# Antibody recognition of an Enterococcus N-acetyltransferase domain-containing protein

The target, an N-acetyltransferase domain-containing protein from Enterococcus: MKEHLMEVQVICYQKQVIGIVEAHEINYSLRSAYLSYWLDRNFQQKGIMSKAISDFLTYLYSSRSLKHFFLVINCQNTRSIRLAQKLGFHLEGYASEFQFEAQFLPDCYFFHLNYQP

The starting antibody Fv: VH: EVQLQESGPSLVKPSQTLSLTCSVTGDSIDLGYSSWIRKFPGNKLEYMGYISGDGRTKYHPSLKSRISITRDTSKNQYYLQLNSVTTEDTATYYCARSGLEYWGQGTSVTVSS VL: DIVLTQSPATLSVTPGDSVSLSCRASQSVINFLHWYQQKSHESPRLLIKYASMLESGIPSRFSGSGSGTDFTLSINSVETEDFGMYFCQQQSSYPKTFGGGTKLEIK

The two are predicted to dock like this:
Amino acid sequence: MKEHLMEVQVICYQKQVIGIVEAHEINYSLRSAYLSYWLDRNFQQKGIMSKAISDFLTYLYSSRSLKHFFLVINCQNTRSIRLAQKLGFHLEGYASEFQFEAQFLPDCYFFHLNYQP
Amino acid sequence: EVQLQESGPSLVKPSQTLSLTCSVTGDSIDLGYSSWIRKFPGNKLEYMGYISGDGRTKYHPSLKSRISITRDTSKNQYYLQLNSVTTEDTATYYCARSGLEYWGQGTSVTVSS
Amino acid sequence: DIVLTQSPATLSVTPGDSVSLSCRASQSVINFLHWYQQKSHESPRLLIKYASMLESGIPSRFSGSGSGTDFTLSINSVETEDFGMYFCQQQSSYPKTFGGGTKLEIK
């Protein structure tokens, strides 16, 4: 099993792609992955991304045996911070405190979810 | 389920080193950070420091000359070492993880002659 | 270090009363403020995270509010199992710090 596999799902509305969710840096030995996502500005604030990520987490847990999920979010990205908090991620601190390569990302928060279905 | 359990001596003499172990089950200490907190008589809580999943540490400034947090990932354990203790280090010591959501039951340590 | 000042230090109430506990930060912690309960001989138990988000398994009589520097934990209709210590904790700045606590006790 390769530790750097990627999983991607698209979010569609009326046959139009309006966003994505992805898992990357997958480590099957630790059952962990980093999450990234994007949603079209015109579709924000409707709970769409929250549901998409929740469904994605269920899939990753049930179908890929992943349990630990990370988000690295710029400290000024208030929408993404609120979303991480709503989804149950806990703040570990600044990403630069926990990842050597993240020393060059001083303005990012590191969030962690130990998924409990 | 994530469970944490502290172990170590309940009595340490002044000037000695306090050494405690946190045993973790249901979670991997290779991920996130692993913390130590203590509660003094009088209910004052102090965050002592952490060790990250990749082994980096950060300590409370008042303790940084005396504290060491280490880990053994093969045993899924992490450790507190506090040097040169005084009676002011008498406290209940807790290990905690996941943004301080999971706590051990605590171990009471008295520093006394 | 960010100082968290909790008031009152002790709050004596009869079961069924509604209460509010205050936590004031020496500088803004945004919403990175959490509330814990600790009963005698037990570990701290997370009640509220991010100022207002109720932790899973915590009764709905608990609620939190505030942002920046002023925060409140509210208990609507206190029950006998609610007596104990309550702490606020911030993680906006290192080191993480705790408030001095409020003791909720039976009148």
């Amino acid at each position: 099993m390769k530790e750097h596999l990627m999983e991607v799902q698209v979010i569609c509305y009326q046959k139009q792609v309006i966003g994505i969710v992805e898992a990357h840096e997958i480590n099957y030995s630790l059952r962990s992955a980093y999450l990234s996502y994007w949603l079209d500005r015109n579709f924000q604030q409707k709970g769409i991304m929250s549901k998409a990520i929740s469904d994605f987490l269920t899939y990753l847990y049930s179908s890929r045996s992943l349990k630990h999920f990370f988000l690295v979010i710029n400290c000024q990205n208030t929408r993404s911070i609120r979303l991480a908090q709503k989804l149950g991620f806990h703040l570990e601190g600044y990403a630069s405190e926990f990842q050597f390569e993240a020393q060059f990302l001083p303005d990012c928060y590191f969030f962690h979810l130990n998924y409990q279905p | 389920e994530v469970q944490l359990q502290e172990s170590g001596p309940s009595l340490v003499k002044p000037s000695q080193t306090l050494s405690l172990t946190c045993s973790v089950t249901g979670d991997s200490i290779d991920l996130g950070y692993s913390s130590w907190i203590r509660k003094f008589p009088g209910n004052k809580l102090e965050y002592m420091g952490y060790i990250s999943g990749d082994g980096r540490t950060k300590y409370h400034p008042s303790l940084k000359s005396r504290i060491s947090i280490t880990r053994d990932t093969s045993k899924n354990q992490y450790y507190l070492q506090l040097n040169s203790v005084t009676t002011e280090d008498t406290a209940t010591y807790y290990c905690a993880r996941s943004g301080l959501e999971y706590w051990g039951q605590g171990t009471s340590v008295t520093v006394s002659s | 270090d960010i100082v968290l000042t909790q008031s009152p230090a002790t709050l004596s109430v009869t079961p069924g009363d509604s209460v509010s506990l205050s936590c004031r930060a020496s500088q803004s912690v945004i919403n990175f403020l959490h509330w814990y309960q600790q009963k005698s001989h037990e570990s701290p138990r997370l009640l509220i995270k991010y100022a207002s988000m109720l932790e899973s398994g915590i009764p709905s009589r608990f609620s939190g509010s505030g942002s920046g520097t002023d925060f409140t934990l509210s208990i609507n209709s206190v029950e006998t199992e609610d007596f104990g210590m309550y702490f606020c904790q911030q993680q906006s700045s290192y080191p993480k710090t705790f408030g001095g606590g409020t003791k909720l006790e039976i009148k």

The site spanned several strands, including the stretch from His90 to Ala95, with a helix bearing Gln85 and a loop bearing Leu30. At the start, VH touched the Leu30 region, Glu92, Glu97 and Phe98, while VL lay against Gln85, Leu91 and Tyr109.

Antibody residues are marked VH or VL, and unmarked residues belong to the target. Numbering is sequential along each chain and follows no antibody scheme. Every structure and outcome here was computed, and none was measured.

## 1. VH Leu31Tyr, VH Gly32Leu and VH Gly99Glu

These three changes were computed to be strongly unfavorable against the starting design, which remained the baseline. VH Leu31 had nestled among Leu30, Ser32, His68 and Phe70, while VH Gly32 and VH Gly99 skimmed the strand around Leu91. The variant could not be placed reliably. Larger side chains may have crowded this close approach, but no single change could be blamed.

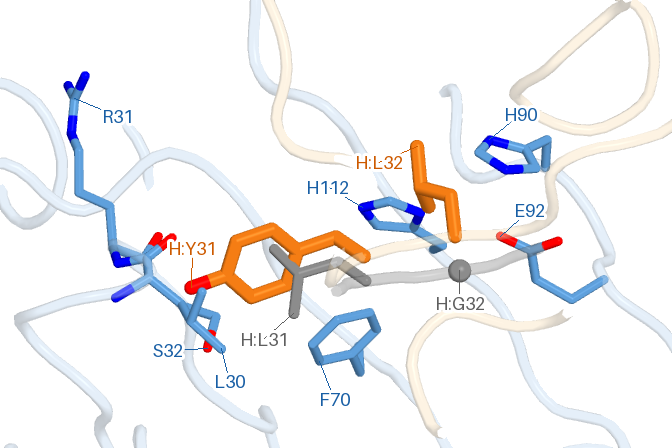
VH Leu31Tyr and VH Gly32Leu laid onto the earlier pose near Leu30, Phe70, Glu92 and His112, with old side chains gray, new ones orange and target residues blue. In every panel, a dashed line is a polar contact in that particular model; a bond that most other predictions lack is treated as absent in the text.

## 2. VH Ser98Glu, VL Asn31Asp and VL Gln91Arg

By the model, this design was far less likely to bind. In the baseline, VL Gln91 rested on Leu91 and hydrogen-bonded to its backbone, VL Asn31 bonded to Gln85, and VH Ser98 grazed His90. With three new charges, no dependable pose emerged. Charged groups are costly to remove from water, which may have mattered here, though their separate effects were unresolved.

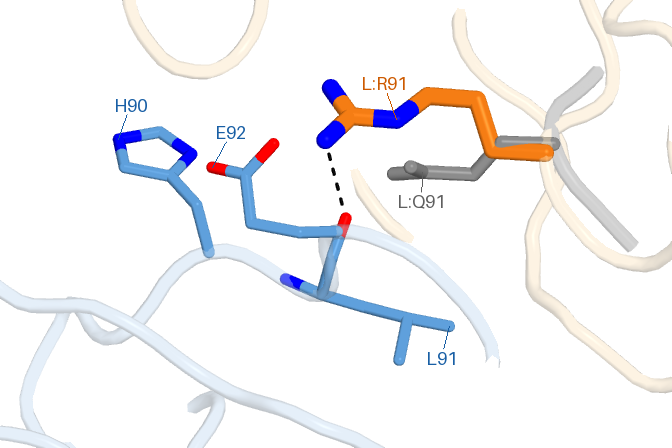
VL Gln91Arg beside His90, Leu91 and Glu92.

## 3. VH Tyr33Arg

This single change was computed to be unfavorable. VH Tyr33, in CDR-H1, had lain against Glu92 and Phe98. Arginine might in principle have paired with a nearby glutamate, but the model found no convincing arrangement. The position apparently benefited more from an aromatic ring than from a complementary charge.

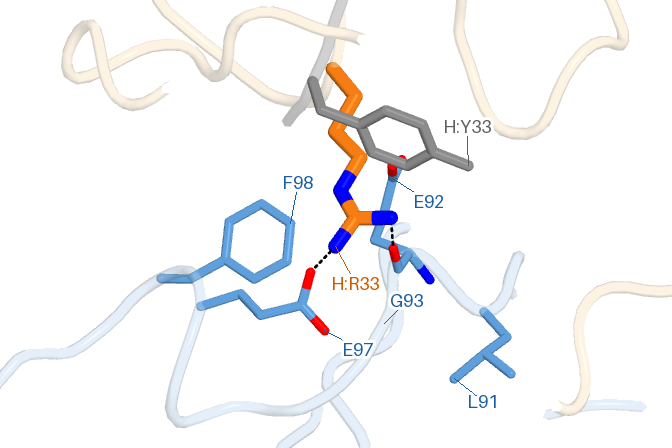
VH Tyr33Arg with Glu92, Glu97 and Phe98.

## 4. VL Asn31Asp

Alone, VL Asn31Asp made the antibody more likely to bind, by the model, and it entered the baseline. This CDR-L1 residue kept its hydrogen bond to Gln85 on the helix, and VH Tyr33 gained one to Glu97. A carboxylate may have been the better acceptor for the glutamine amide. The result suggested that the setback in design 2 came from the other two changes or from the combination.

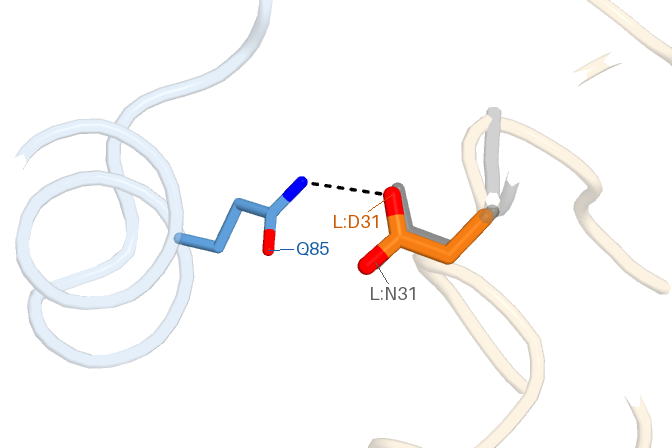
VL Asn31Asp next to Gln85.

## 5. VH Arg56His, VL Phe32Tyr and VL Ser92Asp

The combination was computed to be highly unfavorable. VH Arg56 had bonded to the Glu97 backbone and leaned on Phe98, VL Phe32 had covered Ile81, Leu91 and Tyr109, and VL Ser92 had just reached the target's Tyr94. The variant had no trustworthy pose. Added polarity near a hydrophobic patch was one possible cause, and loss of the arginine's contacts another.

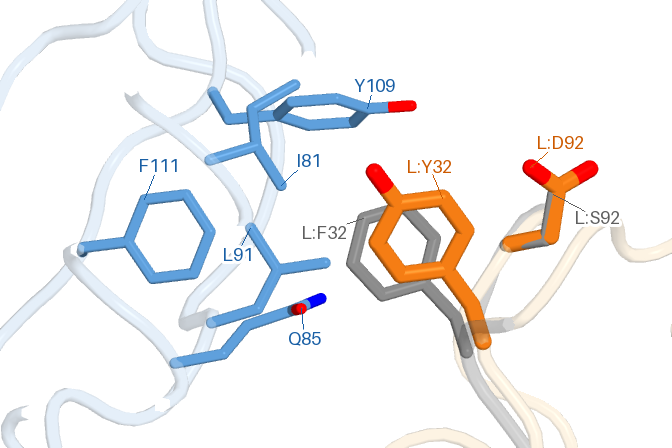
VL Phe32Tyr and VL Ser92Asp overlaid on the earlier pose, with Ile81, Leu91, Tyr109 and Phe111.

## 6. VH Asp27Trp, VH Tyr33Asp and VL Lys96Tyr

Binding became far less likely, by the model, with these changes. VH Asp27 had hydrogen-bonded to Asn114, and VH Tyr33 had engaged Glu92, Glu97 and Phe98, whereas VL Lys96 had no consistent partner. The new complex could not be modelled with confidence. Removing the VH Tyr33 ring, as in design 3, and putting an acid near two glutamates plausibly contributed.

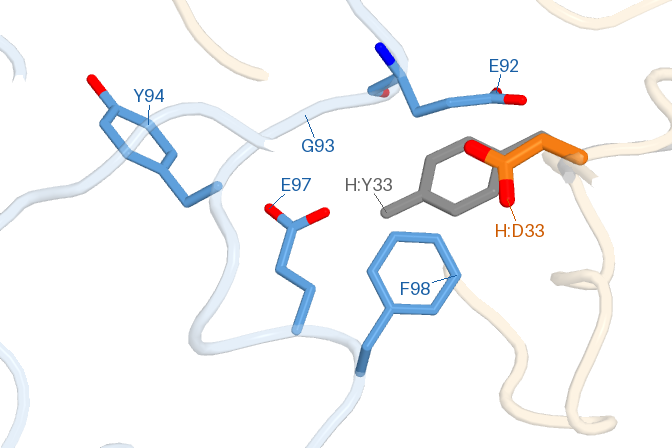
VH Tyr33Asp superimposed on the earlier pose among Glu92, Glu97 and Phe98.

## 7. VH Asp30Ser and VL Phe32Tyr

This pair was computed to be unfavorable. VH Ser30 touched Leu30 as the aspartate had, but VL Tyr32 kept only Tyr109, giving up Ile81 and Leu91. The hydrogen bonds from VL Asp31 to Gln85 and VH Tyr33 to Glu97 disappeared, although VH Glu101 gained one to His90. The added hydroxyl seemed ill suited to the hydrophobic patch, consistent with design 5, but it was never tested alone.

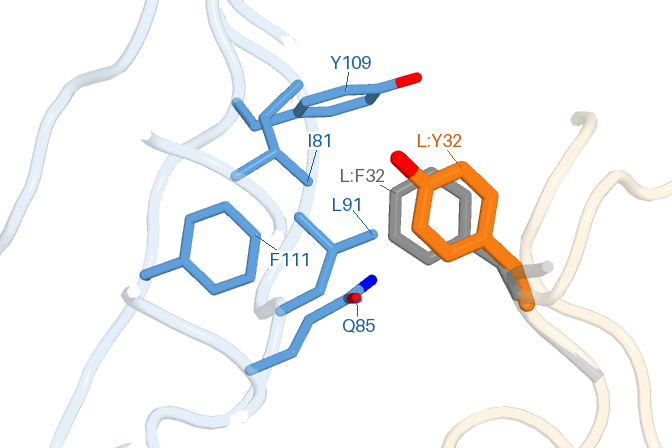
VL Phe32Tyr with Ile81, Gln85, Leu91 and Tyr109.

## 8. VH Ser28Asn, VH Gly53Asn and VH Asp54Arg

Together these changes were computed to be favorable, and all three were carried forward. The old residues had made little or no contact. Now VH Asn28 reached Leu30, while in CDR-H2, VH Asn53 hydrogen-bonded to Tyr34 and met Phe110. VH Arg54 formed a salt bridge with Glu25, which aspartate could not have done, and both bonded to and lay against Tyr34.

The antibody also shifted. VH Tyr33 gained packing and a hydrogen bond at the target's Tyr94. VH Leu31 left Ser32 and Phe70 but bonded through its backbone to His112, and VH Asp27 lost Asn114. The new foothold around Tyr34 probably helped, although the credit belonged to the set.

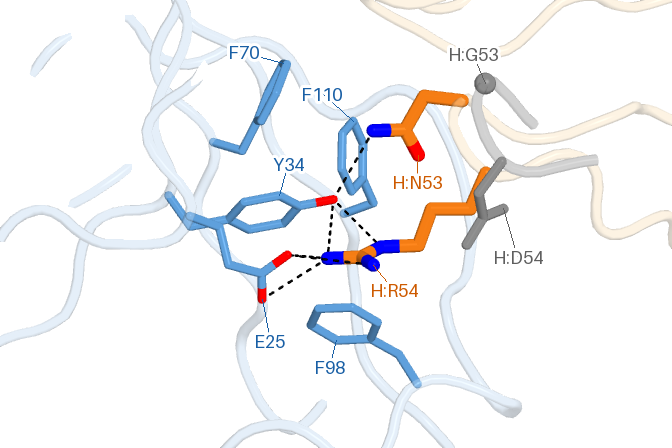
VH Asp54Arg and VH Gly53Asn near Glu25, Tyr34 and Phe110, with the old binder laid onto the new pose.

## 9. VH Leu31Met, VH Asn53Tyr and VH Lys58His

The model judged this design much less likely to bind than the new baseline. VH Leu31 had contacted Leu30, His68 and His112, VH Asn53 had bridged Tyr34 and Phe110, and VH Lys58 had only brushed Ser96. No reliable pose remained. A bulky ring may not have fitted where the asparagine bonded, but the other changes could also have been responsible.

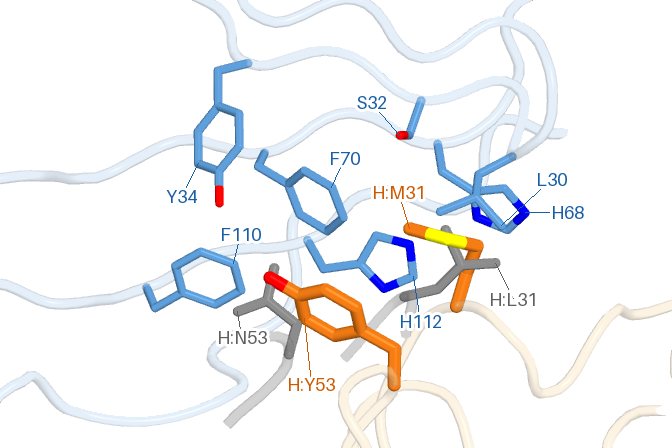
VH Leu31Met and VH Asn53Tyr with Leu30, Tyr34, His68 and Phe110.

## 10. VL Tyr94Val

Shortening this CDR-L3 side chain was computed to be unfavorable. Valine still touched the target's Tyr94, but VL Lys96 no longer did. New contacts appeared elsewhere, including hydrogen bonds from VH Glu101 to His90 and from the VL Ser92 backbone to the target's Tyr94. The broad aromatic surface presumably supported local packing better than a small branched group could.

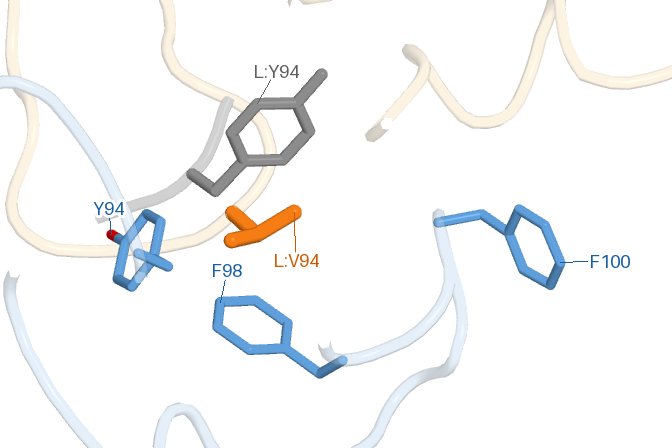
VL Tyr94Val facing the target's Tyr94, Phe98 and Phe100.

## 11. VH Ser52Thr and VH Gly99Ser

These two small enlargements left the antibody less likely to bind, by the model. Both added contacts: VH Thr52 met Glu97, and VH Ser99 bonded to the Leu91 backbone, where glycine had scarcely touched. Despite further gains by VL Tyr50 and VL Ser92, VH Asn53 lost its bond to Tyr34, and VL Gln91 and VL Lys96 lost contacts with the target's Tyr94. The new interactions may have displaced more useful ones.

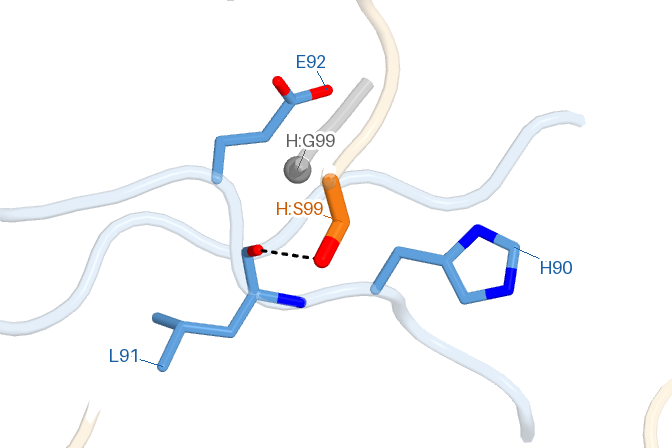
VH Gly99Ser alongside His90, Leu91 and Glu92.

## 12. VH Leu31Arg and VH Arg56Tyr

The computed effect of this pair was unfavorable. VH Arg31 preserved the contacts with His68 and His112 but traded packing against Leu30 for a hydrogen bond to its backbone. VH Tyr56 lay against Glu97, as the arginine had. Lost nonpolar contact with Leu30 was a possible cause, though such modest differences did not clearly explain the result.

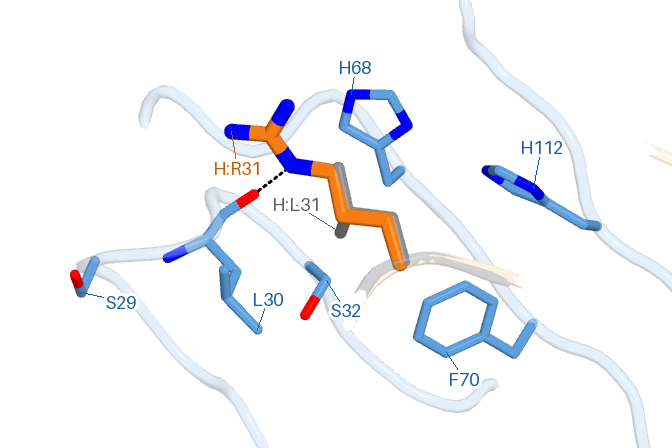
VH Leu31Arg among Leu30, His68 and His112.

## 13. VH Arg54Pro and VL Tyr50Phe

This design was less likely to bind, by the model. VH Pro54 touched Phe98 in place of the arginine's interactions with Glu25 and Tyr34. VL Phe50, lacking the hydroxyl, lost the bond to the Leu91 backbone and settled against Gln85, His90 and Leu91. The pose moved, and VH Tyr33 returned from the target's Tyr94 to Glu97 and Phe98. This partial reversal of design 8 suggested that VH Arg54 had helped hold the newer orientation.

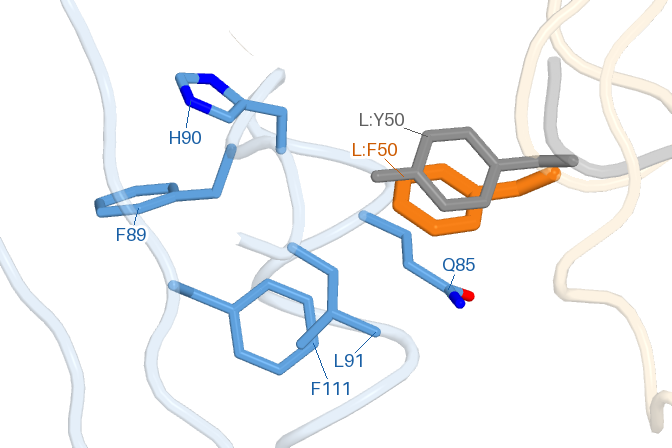
VL Tyr50Phe near Gln85, His90 and Leu91.

## 14. VH Glu101Tyr and VL Tyr50Glu

These changes were computed to be favorable, and both joined the baseline. In CDR-H3, VH Tyr101 rested against His90, which the glutamate had hardly reached. VL Glu50 gave up the bond to the Leu91 backbone and kept only glancing contacts. Elsewhere, VL Phe32 gained Phe111 and VL Ser92 bonded to Tyr109, while VH Tyr33 lost its packing against Glu92. Added aromatic contact may have outweighed the lost hydrogen bond, but neither change was tested separately.

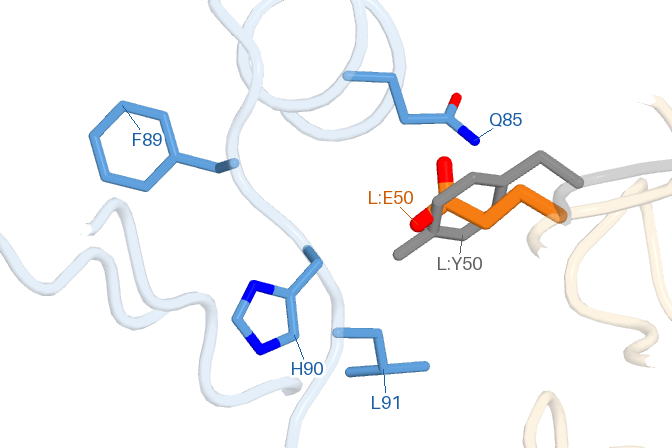
VL Tyr50Glu with Gln85, Phe89, His90 and Leu91.

## 15. VH Arg56Ser

By the model, this change left the antibody about as likely to bind, and it was not adopted. VH Arg56 by now had no persistent contact with the target, and serine made none either. VH Tyr33 regained its packing against Glu92 without evident benefit. The position seemed to have become peripheral.

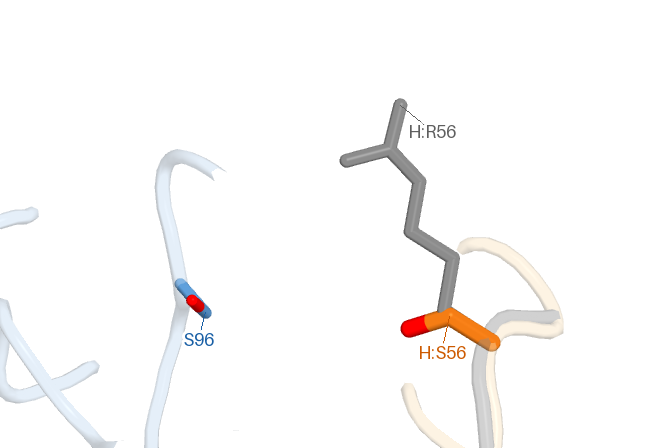
VH Arg56Ser shown with Ser96.

## The best design and what the target favored

Design 14 was the best overall: VH: EVQLQESGPSLVKPSQTLSLTCSVTGDNIDLGYSSWIRKFPGNKLEYMGYISNRGRTKYHPSLKSRISITRDTSKNQYYLQLNSVTTEDTATYYCARSGLYYWGQGTSVTVSS VL: DIVLTQSPATLSVTPGDSVSLSCRASQSVIDFLHWYQQKSHESPRLLIKEASMLESGIPSRFSGSGSGTDFTLSINSVETEDFGMYFCQQQSSYPKTFGGGTKLEIK

It carried VH Ser28Asn, VH Gly53Asn, VH Asp54Arg, VH Glu101Tyr, VL Asn31Asp and VL Tyr50Glu. By the model, it was far more likely to bind than the start, and its interface was predicted with confidence.

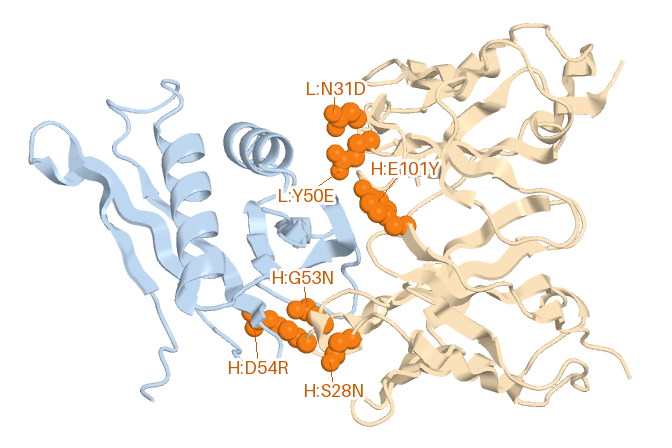
The whole final complex, with the target pale blue, the binder pale orange and side chains that differ from the start as orange spheres.

The predictions favored an aromatic core: VH Tyr33 over Gly93, Tyr94 and Phe110, VL Phe32 on Ile81, Leu91, Tyr109 and Phe111, and VL Tyr94 against the target's Tyr94. VH Tyr101 on His90 and the nonpolar VH Leu31 on Leu30 and His68 extended this packing. The target backbone from Leu91 to Tyr94 formed hydrogen bonds with VH Tyr33, VH Tyr50, VL Gln91 and VL Lys96.

Around that core, they favored matched polar groups: an acid at VL 31 for Gln85 and, in the final complex, Arg82, and asparagine at VH 53 together with arginine at VH 54 for Tyr34 and Glu25.

They disfavored a charge at VH 33 and a cut to valine at VL 94. With less certainty, because the changes came in groups, they also disfavored enlarging VH Gly32 or VH Gly99, adding a hydroxyl to VL Phe32, and replacing VH Leu31, VH Asn53, VH Arg54 or VL Gln91.